# Substitutions in a nanobody against a Paenibacillus permease

The target is a permease from Paenibacillus, possibly just one domain of it: MKKIMKKLSFWLPLLSSFVCLYNLSGADDKNLLLFLTSPLLLWLNPQLTDLHYSMNSERAFQFILYGIHFFFWLITGFIIDWMFARYKSKNKI

The starting binder is a nanobody (VHH): EVQLVESGGGLVQPGGSLTLSCAASGFPFAGFNMAWYRQAPGKKRELVAGVFVLGGTNYMDSVKGRFTISRDNAKNSVYLQMNSLRAEDTAVYYCAAAPLGYGEPDYWGQGTLVTVSS

Predicted complex (target, then binder):
């Protein structure tokens, strides 16, 4: 079993969580850091604006943004780790 | 100093077309979501269309298929092509610049009047 501390699928979601905590503390004015550190949030901005208008809870909406941010980086980490594993296997042949 | 200057409003017959322009200065335009709002007499200001930093757009339901928003980051400009105009489109149209997150626009223009009448 590989150590989890060597994988981007551990580090990227961890860093995402720190960005989300920084935002939750109120330090990330107008969600600037949150959006700049997630291409998916930027790309979905029109659809998220429509969702925001349909929701009654600012807190619930904000936690949807955190979920998108976290899972984007989790999936990205898994993809990169999987690509490195394939690269190492190819070079051993 | 931040400025948003609208132009292109005027009087037009029903079914006609107009193109609104908004020239922006004094802020990093490419990093803002841009939008057009309108306010008819006696009514609340409402979002008509938005164009986002990555190029995505949204429209209010009553203007879908008739209006097209676009931006040109090289010219710091936003455009609203209005086709098949109707009497209910009569309003003052405002250009607005909003932050990337979800909040009220930071900057507003002075408005340009669009009148659709026979």
């Amino acid at each position: 079993m590989k150590k989890i501390m060597k994988k981007l699928s551990f580090w990227l979601p961890l860093l995402s969580s720190f960005v989300c905590l920084y935002n939750l503390s109120g330090a990330d004015d107008k969600n600037l850091l949150l959006f700049l550190t997630s291409p998916l949030l930027l790309w979905l901005n029109p659809q998220l604006t429509d969702l925001h208008y349909s929701m009654n809870s600012e807190r619930a909406f904000q936690f949807i943004l955190y979920g998108i941010h976290f899972f984007f980086w989790l999936i990205t980490g898994f993809i990169i780790d999987w690509m490195f594993a394939r690269y190492k296997s190819k070079n051993k042949i | 100093e931040v400025q948003l200057v609208e132009s292109g409003g005027g009087l037009v017959q029903p079914g006609g077309s107009l193109t609104l322009s908004c020239a922006a200065s004094g802020f990093p335009f490419a990093g803002f979501n841009m939008a057009w709002y309108r306010q008819a007499p006696g009514k609340k200001r409402e979002l008509v269309a938005g164009v986002f930093v990555l190029g995505g757009t949204n429209y209010m339901d009553s203007v879908k298929g008739r209006f097209t928003i676009s931006r040109d980051n090289a010219k710091n400009s936003v455009y609203l092509q209005m086709n098949s105009l109707r009497a209910e489109d009569t309003a003052v149209y405002y250009c607005a610049a909003a932050p990337l997150g979800y909040g009220e626009p930071d900057y507003w223009g002075q408005g340009t009047l669009v009148t659709v009448s026979s």

Residues are numbered sequentially along each chain, not by an antibody scheme. All structures and binding effects described here come from computational prediction, with nothing measured at the bench.

The site is mostly helical and mixes hydrophobic side chains with polar ones such as Asn45, Thr49 and His52, while Lys30 sits in a loop. In the starting model, the binder's CDR2 lays Phe52 and Leu54 across the target stretch from Leu42 to Thr49, and its framework residue Leu47 meets target Tyr53. In CDR3, Leu100 and Tyr102 rest on the helical surface, while Pro99, Gly101 and Asp106 gather around target Lys30.

Each mutant is built on the best design so far, called the template, and is compared with it.

## Mutant 1: Y102S

Binder Tyr102 in CDR3 lies against target Phe35, Leu48, Thr49, His52, Phe61 and Leu65, and hydrogen-bonds to Asn45. With serine in its place, predicted binding is weaker, so the starting design remains the template.

The model cannot place this mutant reliably. Serine keeps a hydroxyl but has neither the reach nor the surface of the ring, which probably leaves this patch uncovered.

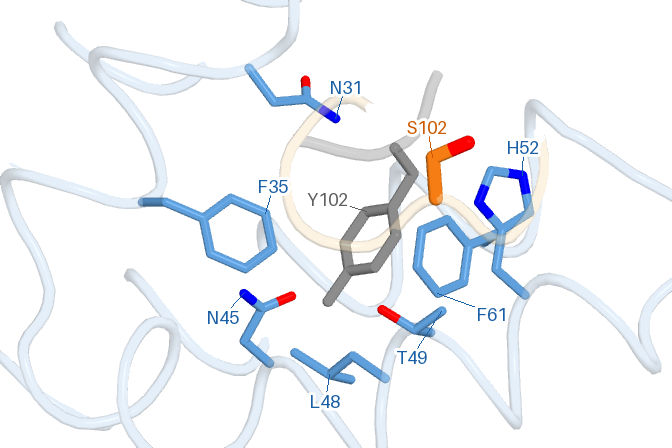
Y102S is shown with the old side chain in gray, the new one in orange, and target residues including Phe35, Asn45, His52 and Phe61 in blue. Throughout, dashed lines are the polar contacts of just the one model drawn; the text follows the consensus of the predictions, so the two can differ.

## Mutant 2: L100I + G103P

In CDR3, Leu100 touches target Leu32, Leu36 and Leu42, and its backbone hydrogen-bonds to Asn45. Binder Gly103 has no consistent contact. The double mutant ranks far higher and becomes the template.

Ile100 keeps the leucine's contacts, while Pro103 settles against target Thr49, His52 and Phe61. Binder Tyr102 gives up target Phe35, Thr49 and Phe61 and gains a hydrogen bond to Glu58. The binder's Tyr37 now meets target Tyr53, and its Gly101 backbone bonds to target Asn31. Proline plausibly adds nonpolar surface and stiffens the loop, but this pair does not separate the two substitutions' contributions.

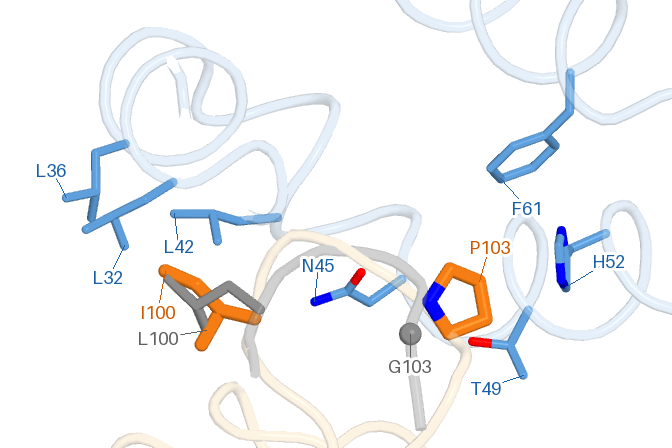
L100I + G103P is shown with target Leu32, Leu36, Leu42, Thr49, His52 and Phe61.

## Mutant 3: F52K + T57L

Both positions are in CDR2, where Phe52 covers target Asn45, Pro46 and Thr49, and Thr57 only grazes Pro46. The calculation strongly disfavors the pair, and the template stays.

No dependable binding geometry emerges. Trading a flat aromatic face for a flexible, charged chain could spoil the fit over the helix, although T57L may also contribute.

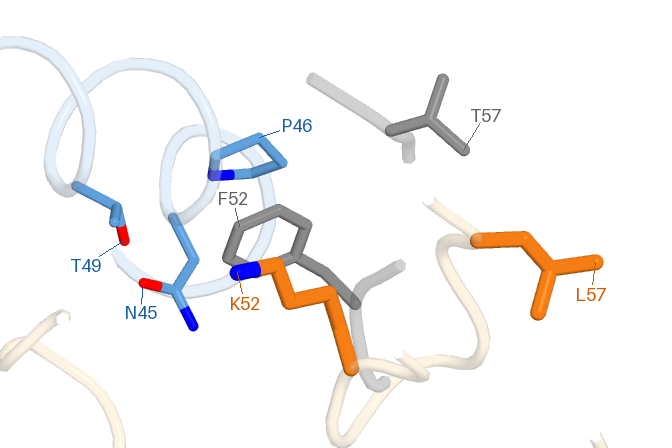
F52K + T57L appears beside target Asn45, Pro46 and Thr49.

## Mutant 4: F52S + N58T + Y102K

Along with Phe52, this mutant replaces CDR2 Asn58, which touches and hydrogen-bonds to target Pro46 and Asp50, and CDR3 Tyr102, which now contacts target His52 and Glu58. It comes out far behind in the prediction and is dropped.

The complex is too uncertain to read contacts from. Removing aromatic rings from both loops is a likely cost, but no single substitution can be blamed.

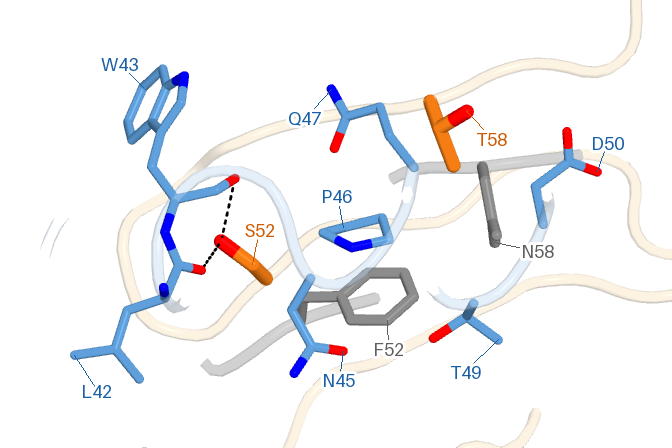
F52S + N58T is drawn with target residues including Asn45, Pro46, Thr49 and Asp50.

## Mutant 5: N58R

Here binder Asn58 changes alone. In the template it hydrogen-bonds to target Asp50 and to the backbone of Pro46. The arginine mutant ranks lower, so asparagine stays.

Arg58 forms a salt bridge with target Asp50 but loses Pro46, and the nanobody shifts. Binder Asn33 gains a hydrogen bond to target Asn45, and Ile100 picks up packing against target Phe35 and Asn45. Meanwhile, framework Tyr37 and Leu47 let go of target Tyr53. The new charge pair apparently does not repay what is lost in accommodating the longer side chain.

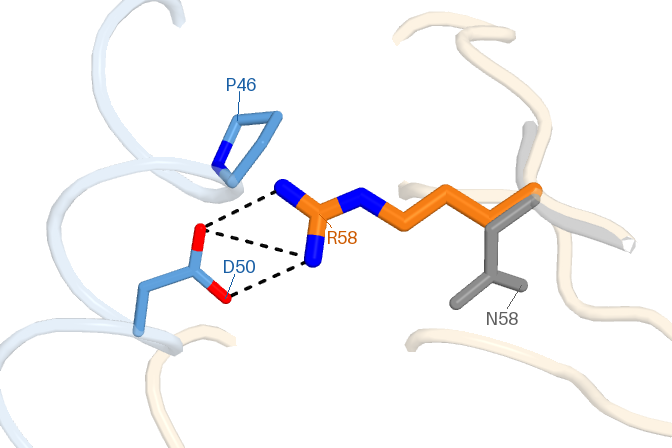
N58R is shown near target Pro46 and Asp50, with the old binder laid onto the new pose.

## Mutant 6: Y102S

This substitution is now made on the L100I + G103P template, where Tyr102 leans on target His52 and hydrogen-bonds to Glu58. Predicted binding is much weaker, and the template is unchanged.

Ser102 makes neither contact and merely brushes target Lys30. Even with Pro103 covering part of its former patch, the tyrosine seems to matter in this arrangement.

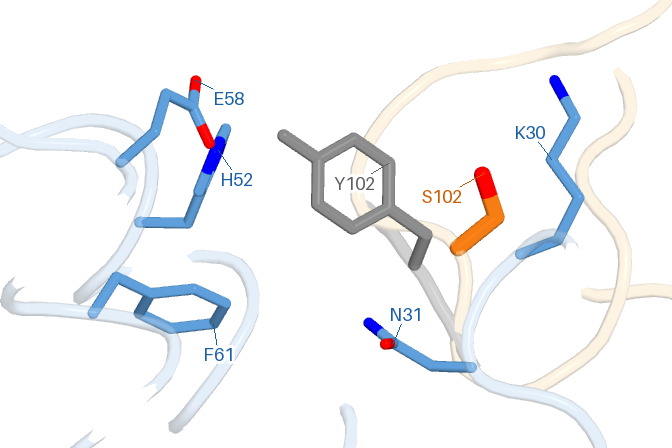
Y102S appears with target residues including Lys30, His52 and Glu58.

## Mutant 7: G101A

Gly101 in CDR3 hydrogen-bonds through its backbone to target Asn31. Adding just a methyl group is predicted to destabilize the complex severely, so glycine is retained.

The model finds no convincing placement for the mutant. Glycine fits tight spaces and adopts backbone angles that other residues resist, and either property could be needed here.

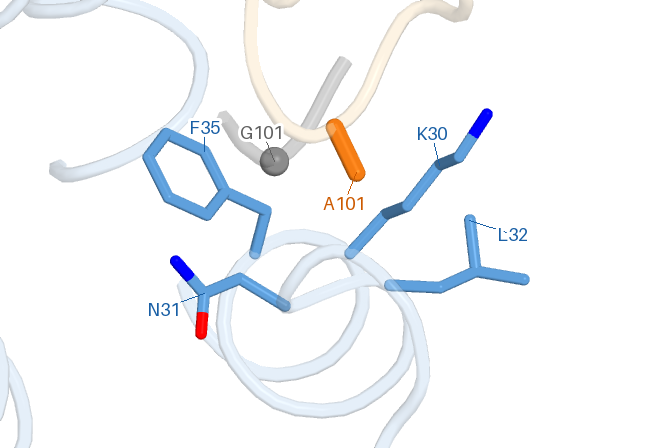
G101A is shown among target Lys30, Asn31, Leu32 and Phe35.

## Mutant 8: I100V

Binder Ile100 nestles among target Leu32, Leu36 and Leu42, with a backbone hydrogen bond to Asn45. Valine, one carbon smaller, ranks far lower and is not kept.

There is no trustworthy pose to inspect. Both residues are hydrophobic and beta-branched, which suggests that the problem is insufficient reach into the target's nonpolar patch.

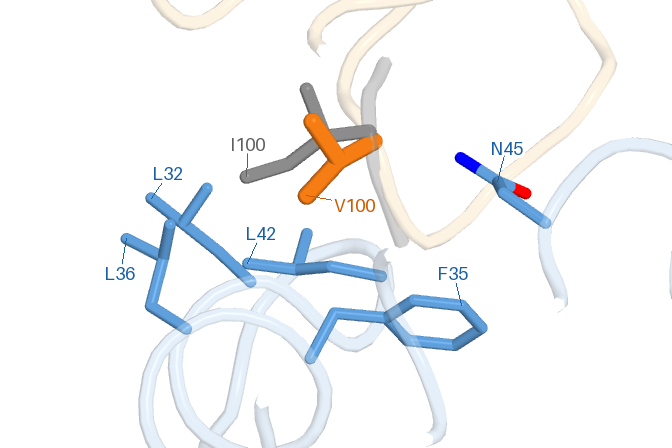
I100V is drawn with target Leu32, Phe35, Leu36, Leu42 and Asn45.

## Mutant 9: G56K + I100V

The same shortening of Ile100 is paired with lysine at CDR2 Gly56, which makes only glancing contact with target Pro46. The combination is heavily disfavored by the calculation, leaving the template as it is.

Again the binding mode is unresolved. Since I100V alone produces a large drop, this says little about Lys56 except that it offers no rescue.

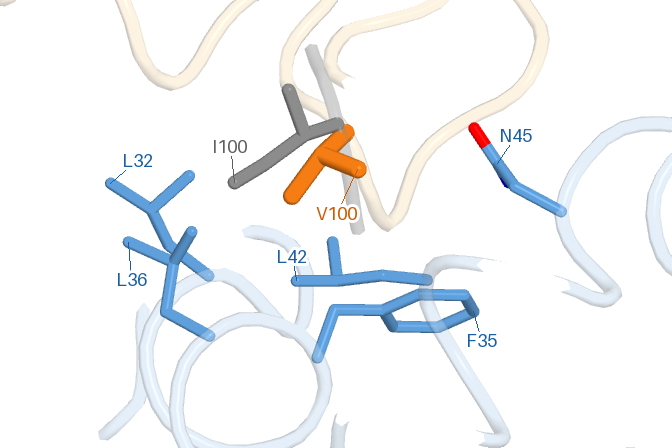
The I100V substitution is shown facing target residues including Leu32, Leu36 and Leu42.

## Mutant 10: P99D + I100L + G101V

Three consecutive CDR3 residues change. Pro99 rests against target Lys30, Ile100 against the target's leucine cluster, and Gly101 bonds to target Asn31. The mutant falls far behind in the prediction and is set aside.

Aspartate might in principle pair with Lys30, but no reliable structure supports that. Leucine at 100 is accommodated in the starting design, whereas even alanine at 101 is costly. That makes Val101 a reasonable suspect, though it is not isolated here.

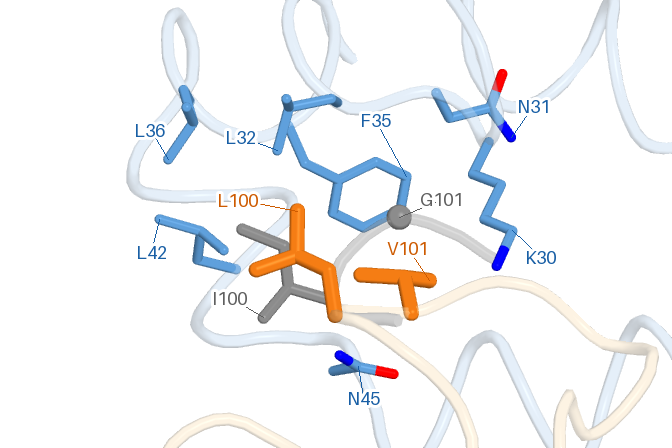
I100L + G101V appears with target residues including Lys30, Asn31, Leu32 and Leu42.

## Mutant 11: G101N + E104S + D106E

Besides Gly101 and its bond to target Asn31, this CDR3 mutant alters Glu104, which hydrogen-bonds to target His52 and touches Tyr53, and Asp106, which forms a salt bridge with target Lys30. Predicted binding is far weaker, and none of the three is carried forward.

The model does not settle on a pose. Losing the glycine may be enough to explain this, so the effects of changing the acidic residues remain unknown.

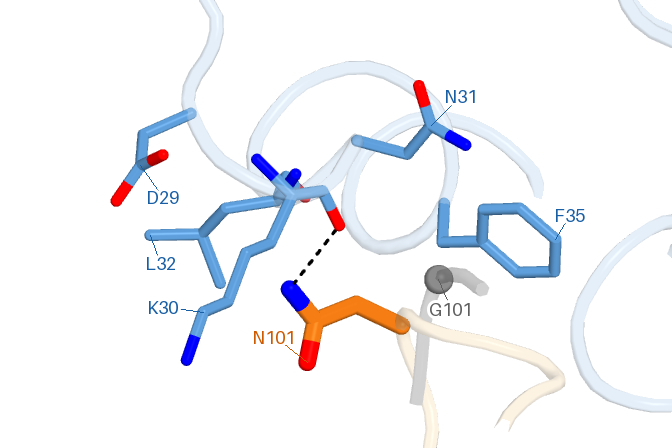
G101N is shown beside target Asp29, Lys30, Asn31, Leu32 and Phe35.

## Mutant 12: I100M

Methionine replaces the binder isoleucine that contacts target Leu32, Leu36 and Leu42. This mutant comes out ahead in the prediction and is the new template.

Met100 lies against target Phe35, Leu42 and Asn45, and the nanobody repositions. CDR1 now contributes, with Pro28 on target Leu32, Phe32 on target Lys30, and Asn33 hydrogen-bonded to target Asn45. Framework Tyr37 and Leu47 lose target Tyr53. A longer, unbranched hydrophobic chain may suit this patch, consistent with valine being too short. Mutant 5 shares some of these contact changes yet ranks lower, so the shared ones alone do not explain the gain.

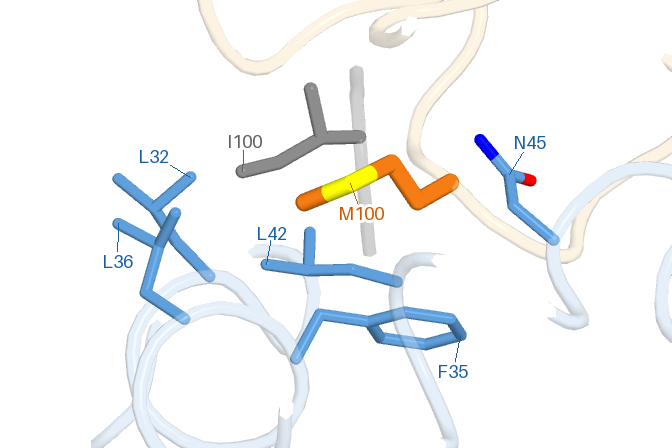
I100M is drawn with target Leu32, Phe35, Leu36, Leu42 and Asn45.

## Mutant 13: P28H + G101H

In the new template, CDR1 Pro28 touches target Leu32, and the Gly101 backbone hydrogen-bonds to target Asn45 and His52. With histidine at both positions, the design ranks far lower and is discarded.

Its placement is uncertain. A bulky ring at 101 would plausibly hold the backbone away from its partners, and a more polar residue at 28 may be a poorer match for leucine.

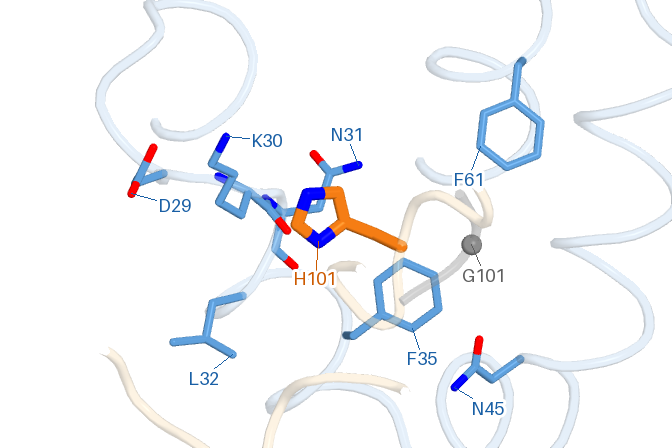
G101H is shown near target Lys30, Asn31, Phe35 and Asn45, with the mutant laid onto the earlier design's pose.

## Mutant 14: Y102T + P103F + D106E

In CDR3, Tyr102 contacts target His52, Pro103 sits against target Thr49, His52 and Tyr53, and Asp106 pairs with target Lys30. The calculation disfavors the triple mutant, so the template holds.

Phe103 spreads over target Phe35, Leu48, Thr49, His52 and Phe61, Thr102 touches target Lys30, and Glu106 preserves the salt bridge. The pose moves, adding contacts for binder Phe52 and Leu54 but removing those of Pro28 and Phe32 and separating Met100 from target Phe35. The large ring may win its place at the expense of the surrounding fit.

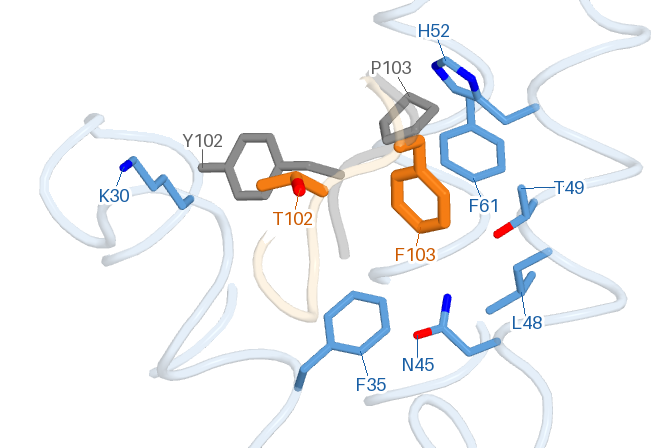
Y102T + P103F appears with target Lys30, Phe35, His52 and Phe61, with the old binder superimposed on the new pose.

## Mutant 15: M100N + G101F

Binder Met100 contacts target Phe35, Leu42 and Asn45, next to the Gly101 backbone bonds to target Asn45 and His52. Replacing both is predicted to destabilize the complex greatly, and neither substitution is kept.

In a shifted pose, Asn100 touches target Phe35 and hydrogen-bonds to Asn45 and the Lys30 backbone, while Phe101 meets target Thr49. CDR2 gains contacts, but binder Pro28, Phe32 and Asn33 lose theirs. The new interactions probably cannot make up for losing both a hydrophobic anchor and the glycine's close approach.

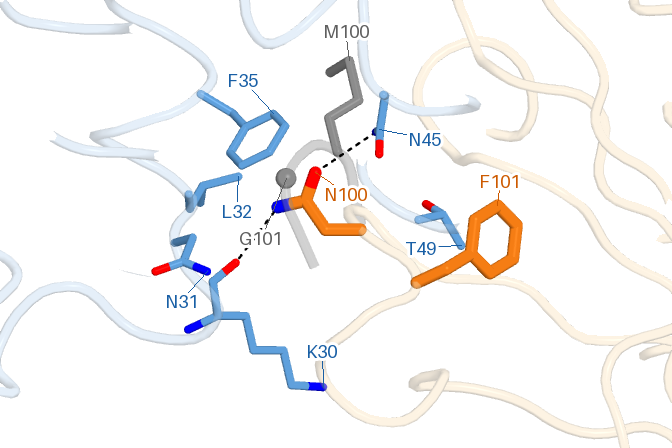
M100N + G101F is shown with target Lys30, Phe35, Asn45 and Thr49, with the old binder overlaid on the new pose.

## Mutant 16: V53T + G56V + Y102S

In CDR2, Val53 only skims target Asn45 and Gly56 has no persistent contact, while CDR3 Tyr102 rests on target His52. Predicted binding is stronger, and all three substitutions are carried forward.

Thr53, similar in shape to valine but bearing a hydroxyl, hydrogen-bonds to target Asn45, and Val56 covers target Pro46. Ser102 lightly touches target Thr49 and His52, and binder Phe52 takes over the packing against Thr49 from Pro103. Y102S is costly alone on two earlier templates, but the tyrosine has a smaller role in this one, and the CDR2 gains may outweigh its loss. Nothing here shows that serine itself helps.

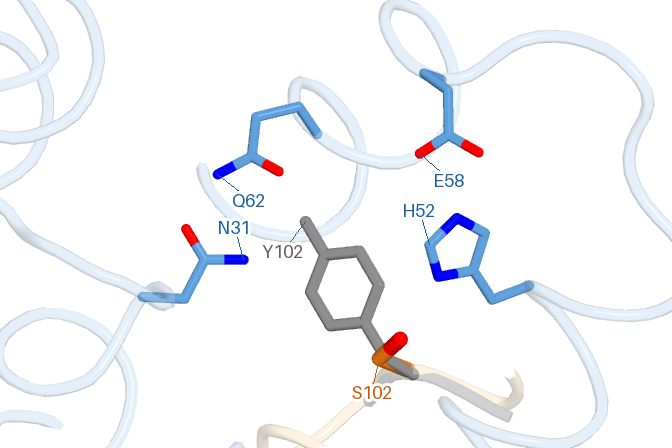
Y102S is drawn with target Asn31, His52, Glu58 and Gln62.

## The final design: V53T + G56V + L100M + Y102S + G103P

Mutant 16 is the best overall. It ranks far higher than the starting design, and its interface is predicted with confidence.

Its sequence is: EVQLVESGGGLVQPGGSLTLSCAASGFPFAGFNMAWYRQAPGKKRELVAGVFTLGVTNYMDSVKGRFTISRDNAKNSVYLQMNSLRAEDTAVYYCAAAPMGSPEPDYWGQGTLVTVSS

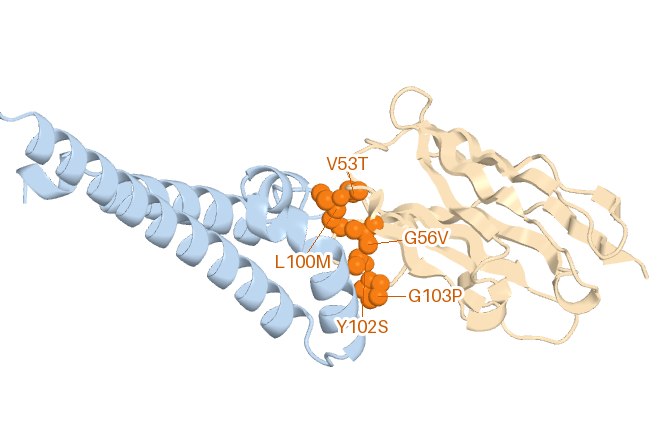
The whole final complex is shown with the target in pale blue, the binder in pale orange, and side chains that differ from the start as orange spheres.

## What this target wants from a binder

The predictions favor a CDR3 with a sufficiently long hydrophobic residue at 100, best of all methionine against target Phe35 and Leu42. Next to it they favor Gly101, whose backbone bonds to target Asn45, Thr49 and His52. The best design also sets Pro103 against target His52 and Tyr53, and surrounds target Lys30 with Phe32, Pro99 and the acidic Asp106.

In CDR2, the favored pattern is an aromatic Phe52 and a small hydrophobic Val56 over target Pro46, with Leu54 on target Leu42. Short polar side chains at binder positions 33 and 53 supply hydrogen bonds to target Asn45. The evidence for positions 52, 53, 56 and 103 comes only from combined substitutions.

The calculations argue against any side chain at 101, valine at 100, arginine at 58, and combinations that remove Phe52. They also favor keeping Tyr102 unless the rest of the interface can compensate for its loss.